The target is an NAD-binding protein from Actinomycetes bacterium.

Target sequence: MVHMGDLGSGLIAKLARNVVQYGSWLAAFEGQRIAEAAGIELSKLAAVIRASDAKIGGASTLMFRPTVAPMGPDDHEGLVGAMRAAAELAQKDLATALQTAAQLGLELPGALVTQKYCDSIFGVGEVL

Starting antibody Fv, numbered sequentially along each chain: VH: EVQLQQSGAELVKAGASVKLSCPASGLTDIVNILHWVKQRPEQGLEWIGRIIFKTGDTKFDPKFQGKATITADTSSNTAYLQLSSLTSEDTAVYYCARLILNDENYWGQGTTLTVSS VL: DIQMTQSSSSFSVSLGDRVTITCKATEDVSNVLAWYQQKPGSAPRLLISGGKYLQTGVPSRFSGSGSGKDYTLSITSLQTEDVATYYCQQSSPRGFTFGGGTKLEIK

In silico complex, binder last:
């Protein structure tokens, strides 16, 4: 394989990285809006997130497959099952978060989009 | 375990005011959000409003602006619903509730208010 | 405000029936739509959250579906204890709204 430059596209890889970075900052912003409206100190939320990232990883945690195409019959049943379960849990957790945000008077457009596309994100739905 | 133990039934004359209470156990000041819901006899549920305990912030259905006041006492973890200028249309069961979905959805037993002429 | 309309106020049903209750919103509520069951003399009980997520302890014969503005609560093989009034409810930053209710009555 030619290095990143062989992709003809050091610029394209940089743009892809920027999408991940700024998208993750939107998620962090929305998490902070919830915490602040609920009276949670933002420094405490930040400490929780940093500890979680150090143990589990951040945005790259789900970047382990060679493709974003939906998994199919040729994929391991165990992995497919685990990803379906994770997508269902994520959708349920986000529904609760969105409802809680509404009680606090907040709209969370990033969380809403994330919940809508959880299946695709976990590789068990359709590519957008 | 969250429990919402509402005050007992009230019989009040038209034109007066009433204050219903909802002591809560198992809630914290930081995340306590309590709602009030009205149900007239043989009728559906109507959301009145809610209060965020920590901030005192309230929000109401427009139908209850000027009719309802919601307050909270964080030292006793108690929410209150005050209704003014009572009429027969205020005769109803009033529920307090925590309406966060999933395992955080809890309802009080309801307080029956009867408004007499 | 988002209005919630349940098209039928009551259904006459028989034990064992499949029952379908509908709810229509004036705006998209897919992530915040809930279904409640209420029996006479009792507070409402949450059955379904987020349009489709069955709550702990709710029998699997209950299910929720729909998206956007149109939602359905289904009960397969109706049991005696399912005779109740059912409400849909939405949550938004502007406020909360219940549907008018649908009462199930045994024929």
């Amino acid at each position: 394989m030619v290095h990143m430059g062989d992709l003809g596209s050091g610029l394209i890889a940089k743009l892809a990285r920027n999408v991940v970075q700024y998208g993750s900052w939107l998620a962090a912003f929305e998490g902070q809006r919830i915490a602040e409206a609920a009276g949670i100190e933002l420094s405490k939320l930040a400490a929780v997130i940093r500890a979680s990232d150090a143990k589990i990883g951040g945005a790259s945690t789900l970047m382990f497959r060679p493709t974003v195409a939906p998994m199919g019959p040729d994929d391991h049943e165990g992995l497919v099952g685990a990803m379906r379960a994770a997508a269902e849990l994520a959708q349920k957790d986000l529904a609760t978060a969105l409802q809680t945000a509404a009680q606090l008077g907040l709209e969370l457009p990033g969380a809403l989009v994330t919940q809508k596309y959880c299946d695709s994100i976990f590789g068990v739905g359709e590519v957008l | 375990e969250v429990q919402l133990q509402q005050s007992g039934a009230e019989l009040v004359k038209a034109g007066a005011s009433v204050k219903l209470s909802c002591p809560a156990s198992g809630l914290t000041d930081i995340v306590n959000i309590l709602h009030w819901v009205k149900q007239r006899p043989e009728q559906g549920l109507e959301w009145i409003g809610r209060i965020i305990f920590k901030t005192g912030d309230t929000k109401f259905d427009p139908k209850f602006q000027g009719k309802a006041t919601i307050t909270a006492d964080t030292s006793s973890n108690t929410a209150y619903l005050q209704l003014s200028s009572l009429t027969s249309e205020d005769t109803a069961v009033y529920y307090c509730a925590r309406l966060i979905l999933n395992d955080e959805n809890y309802w009080g037993q309801g307080t029956t208010l009867t408004v007499s002429s | 405000d988002i209005q919630m309309t349940q098209s039928s106020s009551s259904f006459s049903v028989s034990l064992g029936d499949r029952v379908t209750i509908t709810c229509k919103a004036t705006e998209d509520v897919s992530n915040v739509l809930a279904w409640y069951q209420q029996k006479p003399g009792s507070a409402p009980r949450l059955l379904i959250s987020g349009g489709k997520y069955l709550q702990t302890g709710v029998p699997s014969r209950f299910s929720g579906s729909g998206s956007g503005k149109d939602y359905t609560l289904s009960i397969t093989s109706l049991q005696t204890e399912d005779v109740a009034t059912y409400y849909c409810q939405q949550s938004s930053p502007r406020g909360f709204t219940f549907g008018g209710g649908t009462k199930l009555e045994i024929k």

Every structure and binding effect described here is computed rather than measured.

The first mutant is VH I52L + VH I100V + VL P93K. VH Ile52 rests on target Leu104, VH Ile100 grazes the same helix, and VL Pro93 sits against target Ala102 and the Gly105–Glu107 loop. Predicted affinity falls. No reliable pose emerges, so contacts cannot tell us why, and the starting design remains the running best.

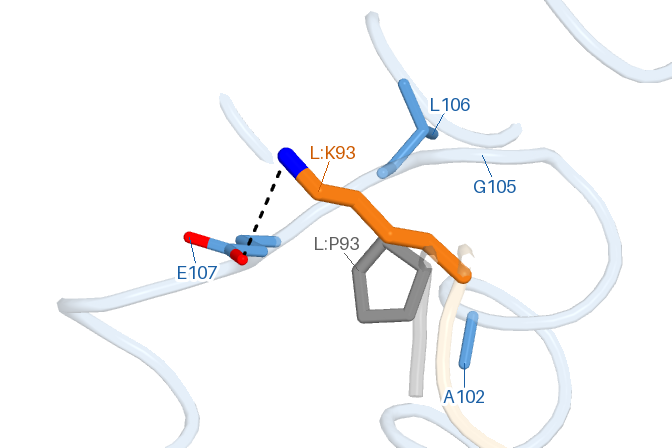
VL P93K by target Ala102 and Gly105–Glu107, with the old side chain gray, the new orange and the target blue. Throughout, dashed lines are the polar contacts of just the one model drawn; the description keeps to bonds found in a majority of the models.

In VH R50G + VL P93N, the proline goes along with an arginine that hydrogen-bonds to the backbone of target Gln103. Introducing the pair keeps predicted affinity about level, and it is not retained. VH Gly50 makes no lasting contact, while VL Asn93 still meets target Ala102 and Gly105. A new backbone hydrogen bond from VH Leu101 to target Gln99 may offset the losses.

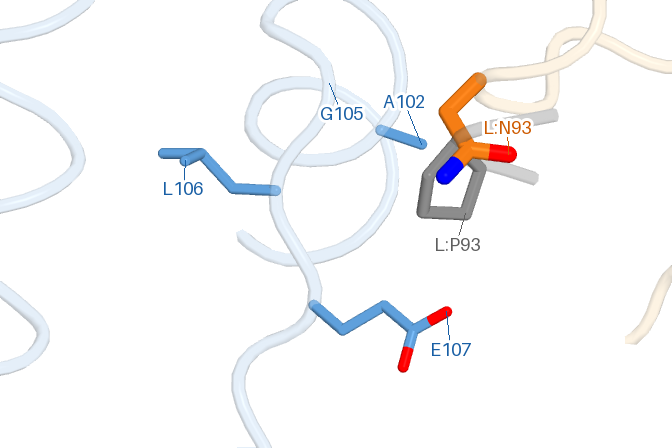
VL P93N beside target Ala102 and Gly105–Glu107.

VH K54Y + VL Y53R replaces a lysine touching target Gly39 and a tyrosine lying across target Gln91, Lys92 and Ala95. The change sharply decreases computed affinity. There is no trustworthy pose to inspect, though trading a ring for a positive charge near target Lys92 could be unfavorable.

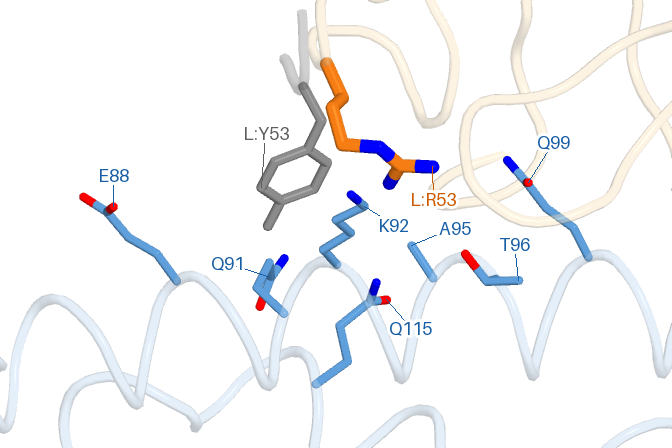
VL Y53R with target residues including Gln91, Lys92 and Ala95.

VH I52V + VL S91V alters residues that touch target Leu104 and Gln99, respectively. The pair seems to enhance affinity in the model and becomes the running best. VH Val52 keeps target Leu104 and adds Ala38, while VL Val91 settles against target Ala102 and Gln103. Compact nonpolar side chains plausibly suit these alanine-bearing surfaces, but either swap could be responsible.

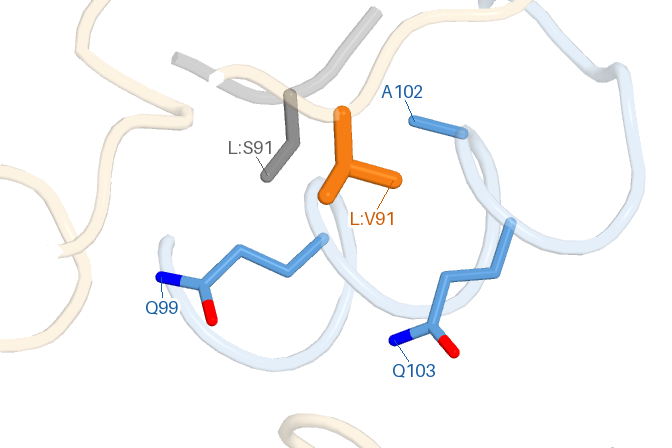
VL S91V beside target Gln99, Ala102 and Gln103.

Next is VH L101I + VL S92G, where the leucine only brushes target Thr96 and Thr100, and the serine target Ala102. Predicted affinity holds steady, and neither swap is kept. Both replacements remain marginal. VL Ser30 gains target Leu112 as VL Pro93 loses target Ala102, perhaps an even trade.

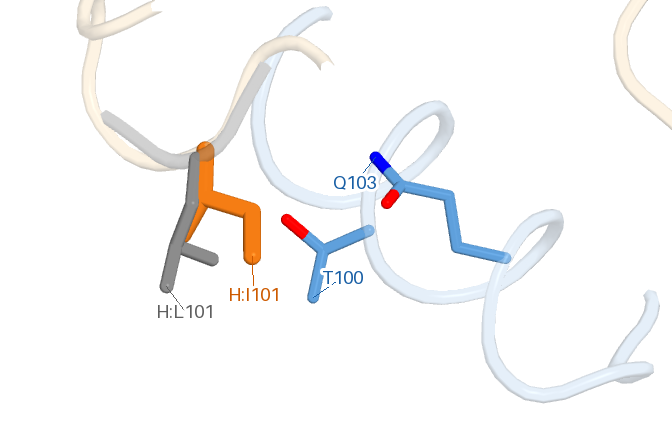
VH L101I near target Thr100 and Gln103.

VH D103F + VL F96W changes an aspartate salt-bridged to target Lys92 and a phenylalanine resting on target Gln103. Introducing them leaves modelled affinity about the same, so the running best stands. VH Phe103 lies against target Thr96 and Thr100, and VL Trp96 merely skims target Gln103. The new packing may repay the lost charge pair.

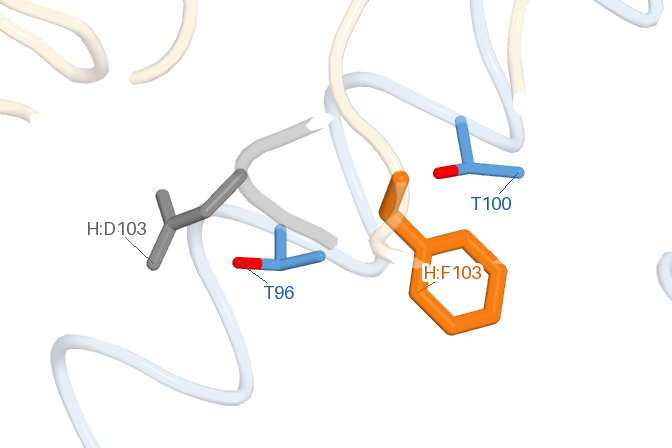
VH D103F near target Thr96 and Thr100, with the old binder superposed on the new pose.

In VH I100L + VL V32L + VL K52R + VL Y53F, the isoleucine and valine both start against target Gln99, the lysine has no stable partner, and the tyrosine covers target Lys92 and Ala95. The change increases predicted affinity, and all four swaps carry forward. VL Arg52 forms a salt bridge with target Glu88 and a hydrogen bond to target Gln91, which VL Phe53 now also covers. VL Leu32 moves to target Leu98, VH Leu100 stays on target Gln99, and VH Lys54 hydrogen-bonds to the backbone of target Gly39. Arginine's ability to engage several polar groups is an attractive explanation, as is the leucine pairing, but neither is isolated.

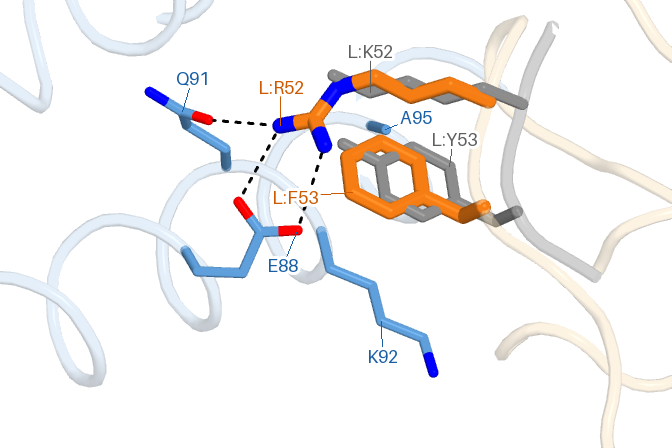
VL Y53F and VL K52R with target Glu88, Gln91, Lys92 and Ala95.

VH L101R + VH N102M + VL S30A + VL S49T follows. VH Leu101 leans on target Thr100 and VL Ser30 on target Leu112, while VH Asn102 grazes target Thr96 and Thr100, and VL Ser49 target Gln99. The set seems to diminish affinity in the model. VH Met102 reaches target Thr96 and Gln99, but the other replacements loosen or lose contact, and VH Leu100 leaves target Gln99. Those losses probably outweigh the methionine's packing.

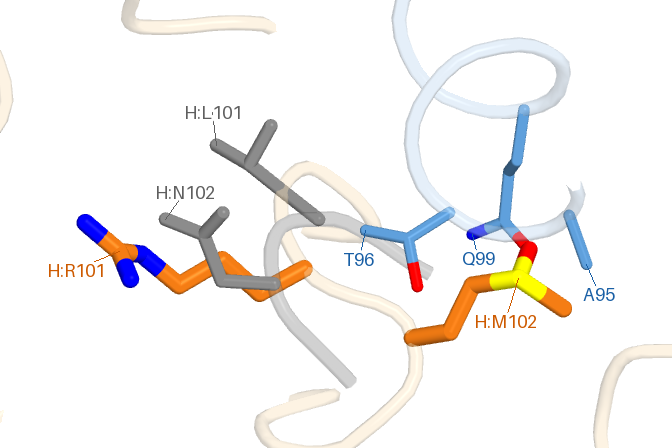
VH N102M and VH L101R near target Ala95, Thr96 and Gln99, with the old binder superposed on the new pose.

VH V31I + VH N102D + VL S30N revisits that asparagine and the serine on target Leu112, along with a valine touching target Ala38. Computed affinity holds steady, and the running best stays. VL Asn30 keeps target Leu112, while VH Ile31 and VH Asp102 just brush target Ala38 and Thr96, suggesting tolerant positions.

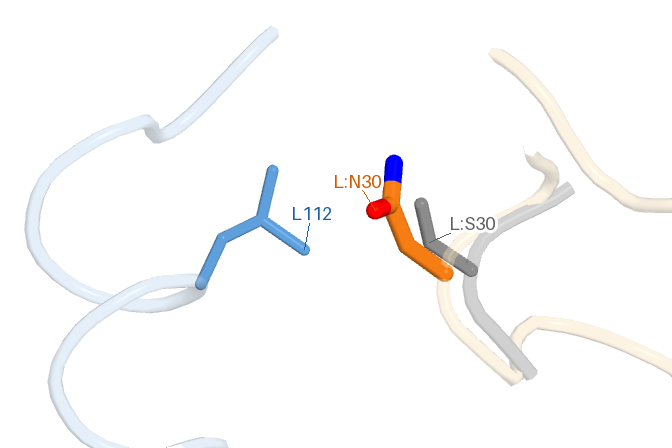
VL S30N beside target Leu112.

VH I33A + VH L100F + VL L32V + VL P93A changes residues lying, respectively, on target Leu104, Gln99, Leu98, and Ala102 with the adjoining loop. Introducing these greatly lowers predicted affinity. VH Ala33 and VH Val52 lose target Leu104, VL Ala93 loses target Ala102, and VH Phe100 shifts onto target Gln103, where VH His35 stops packing. VL Val32 retains target Leu98. Despite some new contacts, the nonpolar fit around the helix end is probably poorer.

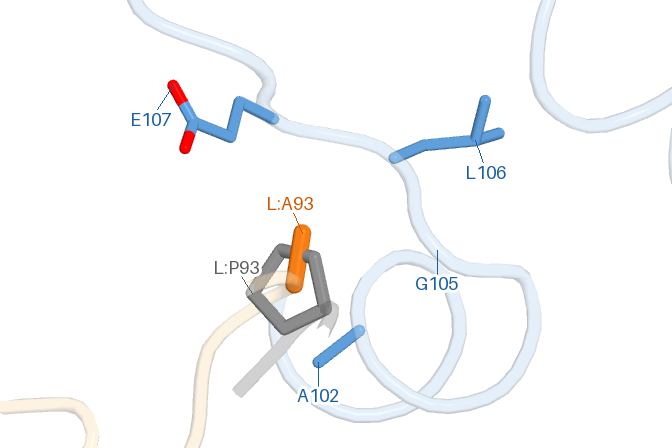
VL P93A beside target Ala102 and Gly105–Glu107.

VH V31I + VH N102D now comes alone, replacing the valine on target Ala38 and the asparagine near target Thr96 and Thr100. The change does not appreciably alter modelled affinity and is set aside. VH Ile31 preserves the packing, and VH Asp102 hydrogen-bonds to target Thr96, perhaps gaining only what it costs to strip water from a carboxylate.

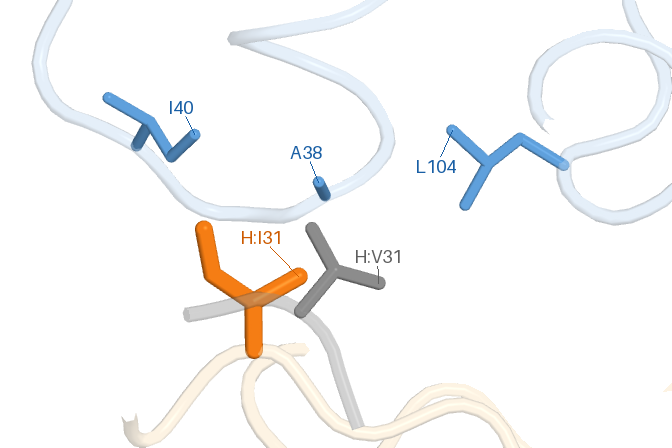
VH V31I with target Ala38, Ile40 and Leu104.

In VH L99Y + VL S92G, the leucine starts with a backbone hydrogen bond to target Gln103, and the serine scarcely meets target Ala102. The pair seems to diminish computed affinity. VH Tyr99 hydrogen-bonds to target Thr100 and presses against it and Gln103, but the backbone bond disappears, VH Leu100 loses target Gln99, and VH Val31 loses target Ala38. Since VL Gly92 is still marginal and was tolerated earlier, the bulky tyrosine is the likelier cause.

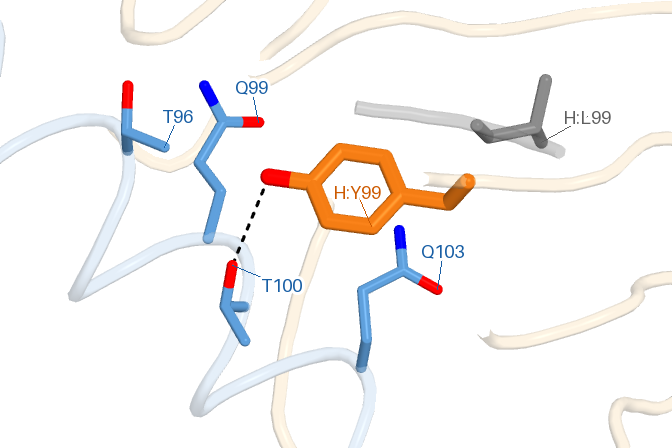
VH L99Y among target Thr96, Gln99, Thr100 and Gln103.

VH V31I + VH N102D + VL F96L combines the pair near target Ala38 and Thr96 with replacement of the ring on target Gln103. Predicted affinity rises, making this the running best. The pair alone was neutral, so VL F96L makes the difference in this background. Yet neither VL Leu96 nor VH Ile31 holds a steady contact, and VH Asp102 only grazes target Thr96. The benefit may be indirect, with the smaller side chain letting neighbors settle: VH Val52 regains target Ala38 and VL Val91 target Ala102, although VH Lys54 loses its hydrogen bond.

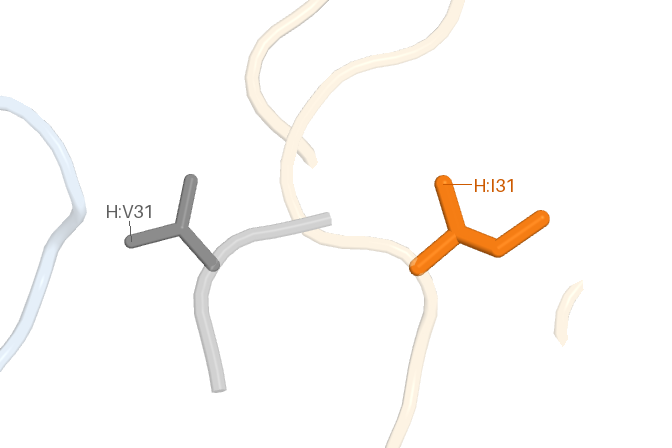
VH V31I, with the old binder superposed on the new pose and no target residue near enough to draw.

VL L32G + VL V91L + VL S92T replaces the leucine on target Leu98, the valine spanning target Gln99, Ala102 and Gln103, and the serine skimming target Ala102. Introducing them lowers predicted affinity steeply. VL Gly32 has no stable contact, VL Leu91 keeps only target Gln103, and VL Thr92 stays peripheral. VL Asn31 picks up target Leu98 and Gln115, apparently too little to replace the lost packing.

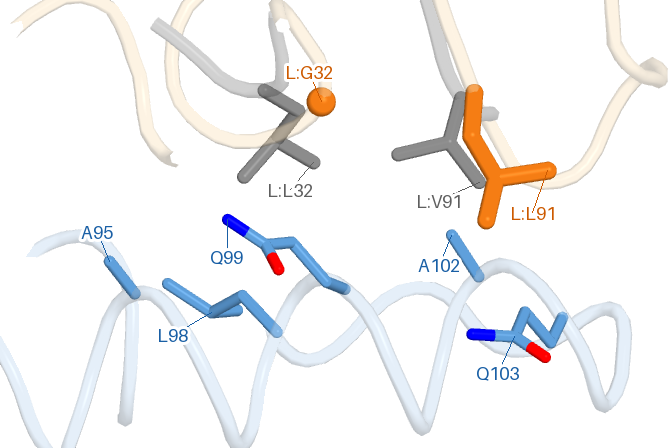
VL V91L and VL L32G with target Ala95, Leu98, Gln99, Ala102 and Gln103.

VH L100F + VH D103F + VL P93A changes the leucine on target Gln99, an aspartate now just brushing target Lys92, and the proline at the target helix's end. The change decreases modelled affinity. VH Phe100 adds target Gln103 and a backbone hydrogen bond to target Thr100, and VH Phe103 meets target Lys92. However, VL Ala93 loses target Ala102 and Glu107, and VL Val91 also leaves that alanine, which may matter more than the aromatic gains.

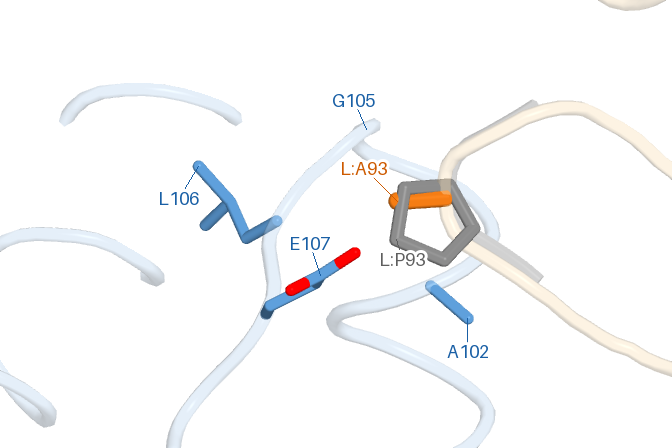
VL P93A with target Ala102 and Gly105–Glu107.

The best design overall carries V31I + I52V + I100L + N102D in VH and V32L + K52R + Y53F + S91V + F96L in VL. It is predicted to bind far better than the start, with moderate confidence in the modelled interface.

Final sequence: VH: EVQLQQSGAELVKAGASVKLSCPASGLTDIINILHWVKQRPEQGLEWIGRIVFKTGDTKFDPKFQGKATITADTSSNTAYLQLSSLTSEDTAVYYCARLLLDDENYWGQGTTLTVSS VL: DIQMTQSSSSFSVSLGDRVTITCKATEDVSNLLAWYQQKPGSAPRLLISGGRFLQTGVPSRFSGSGSGKDYTLSITSLQTEDVATYYCQQVSPRGLTFGGGTKLEIK

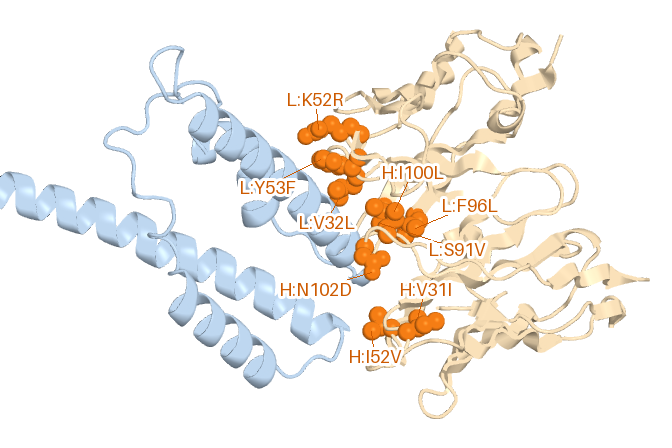
The final complex, with the target pale blue, the binder pale orange and side chains that differ from the start as orange spheres.

The predictions favor a binder that lines the target helix from Glu88 to Leu104 with mostly medium-sized nonpolar side chains. That means VH Ile33 and VH Val52 at target Leu104, VH Leu100 and VH Leu101 at target Gln99 and Thr100, VL Leu32 at target Leu98, and VL Val91 and VL Pro93 around target Ala102, with leucine preferred to phenylalanine at VL 96. Polar partners complete the fit: VH His35, VH Arg50 and the VH Leu99 backbone hydrogen-bond to target Gln103, while VL Arg52 meets target Glu88 and Gln91 beside the ring of VL Phe53.

The predictions disfavor combinations that strip VH 33 or VL 32 to tiny residues, put alanine or lysine at VL 93, enlarge VL Val91, place aromatics at VH 99 or VH 100, or trade the ring at VL 53 for arginine, though none of these swaps is tested alone. Added contacts do not reliably improve predicted binding, particularly when existing packing is lost.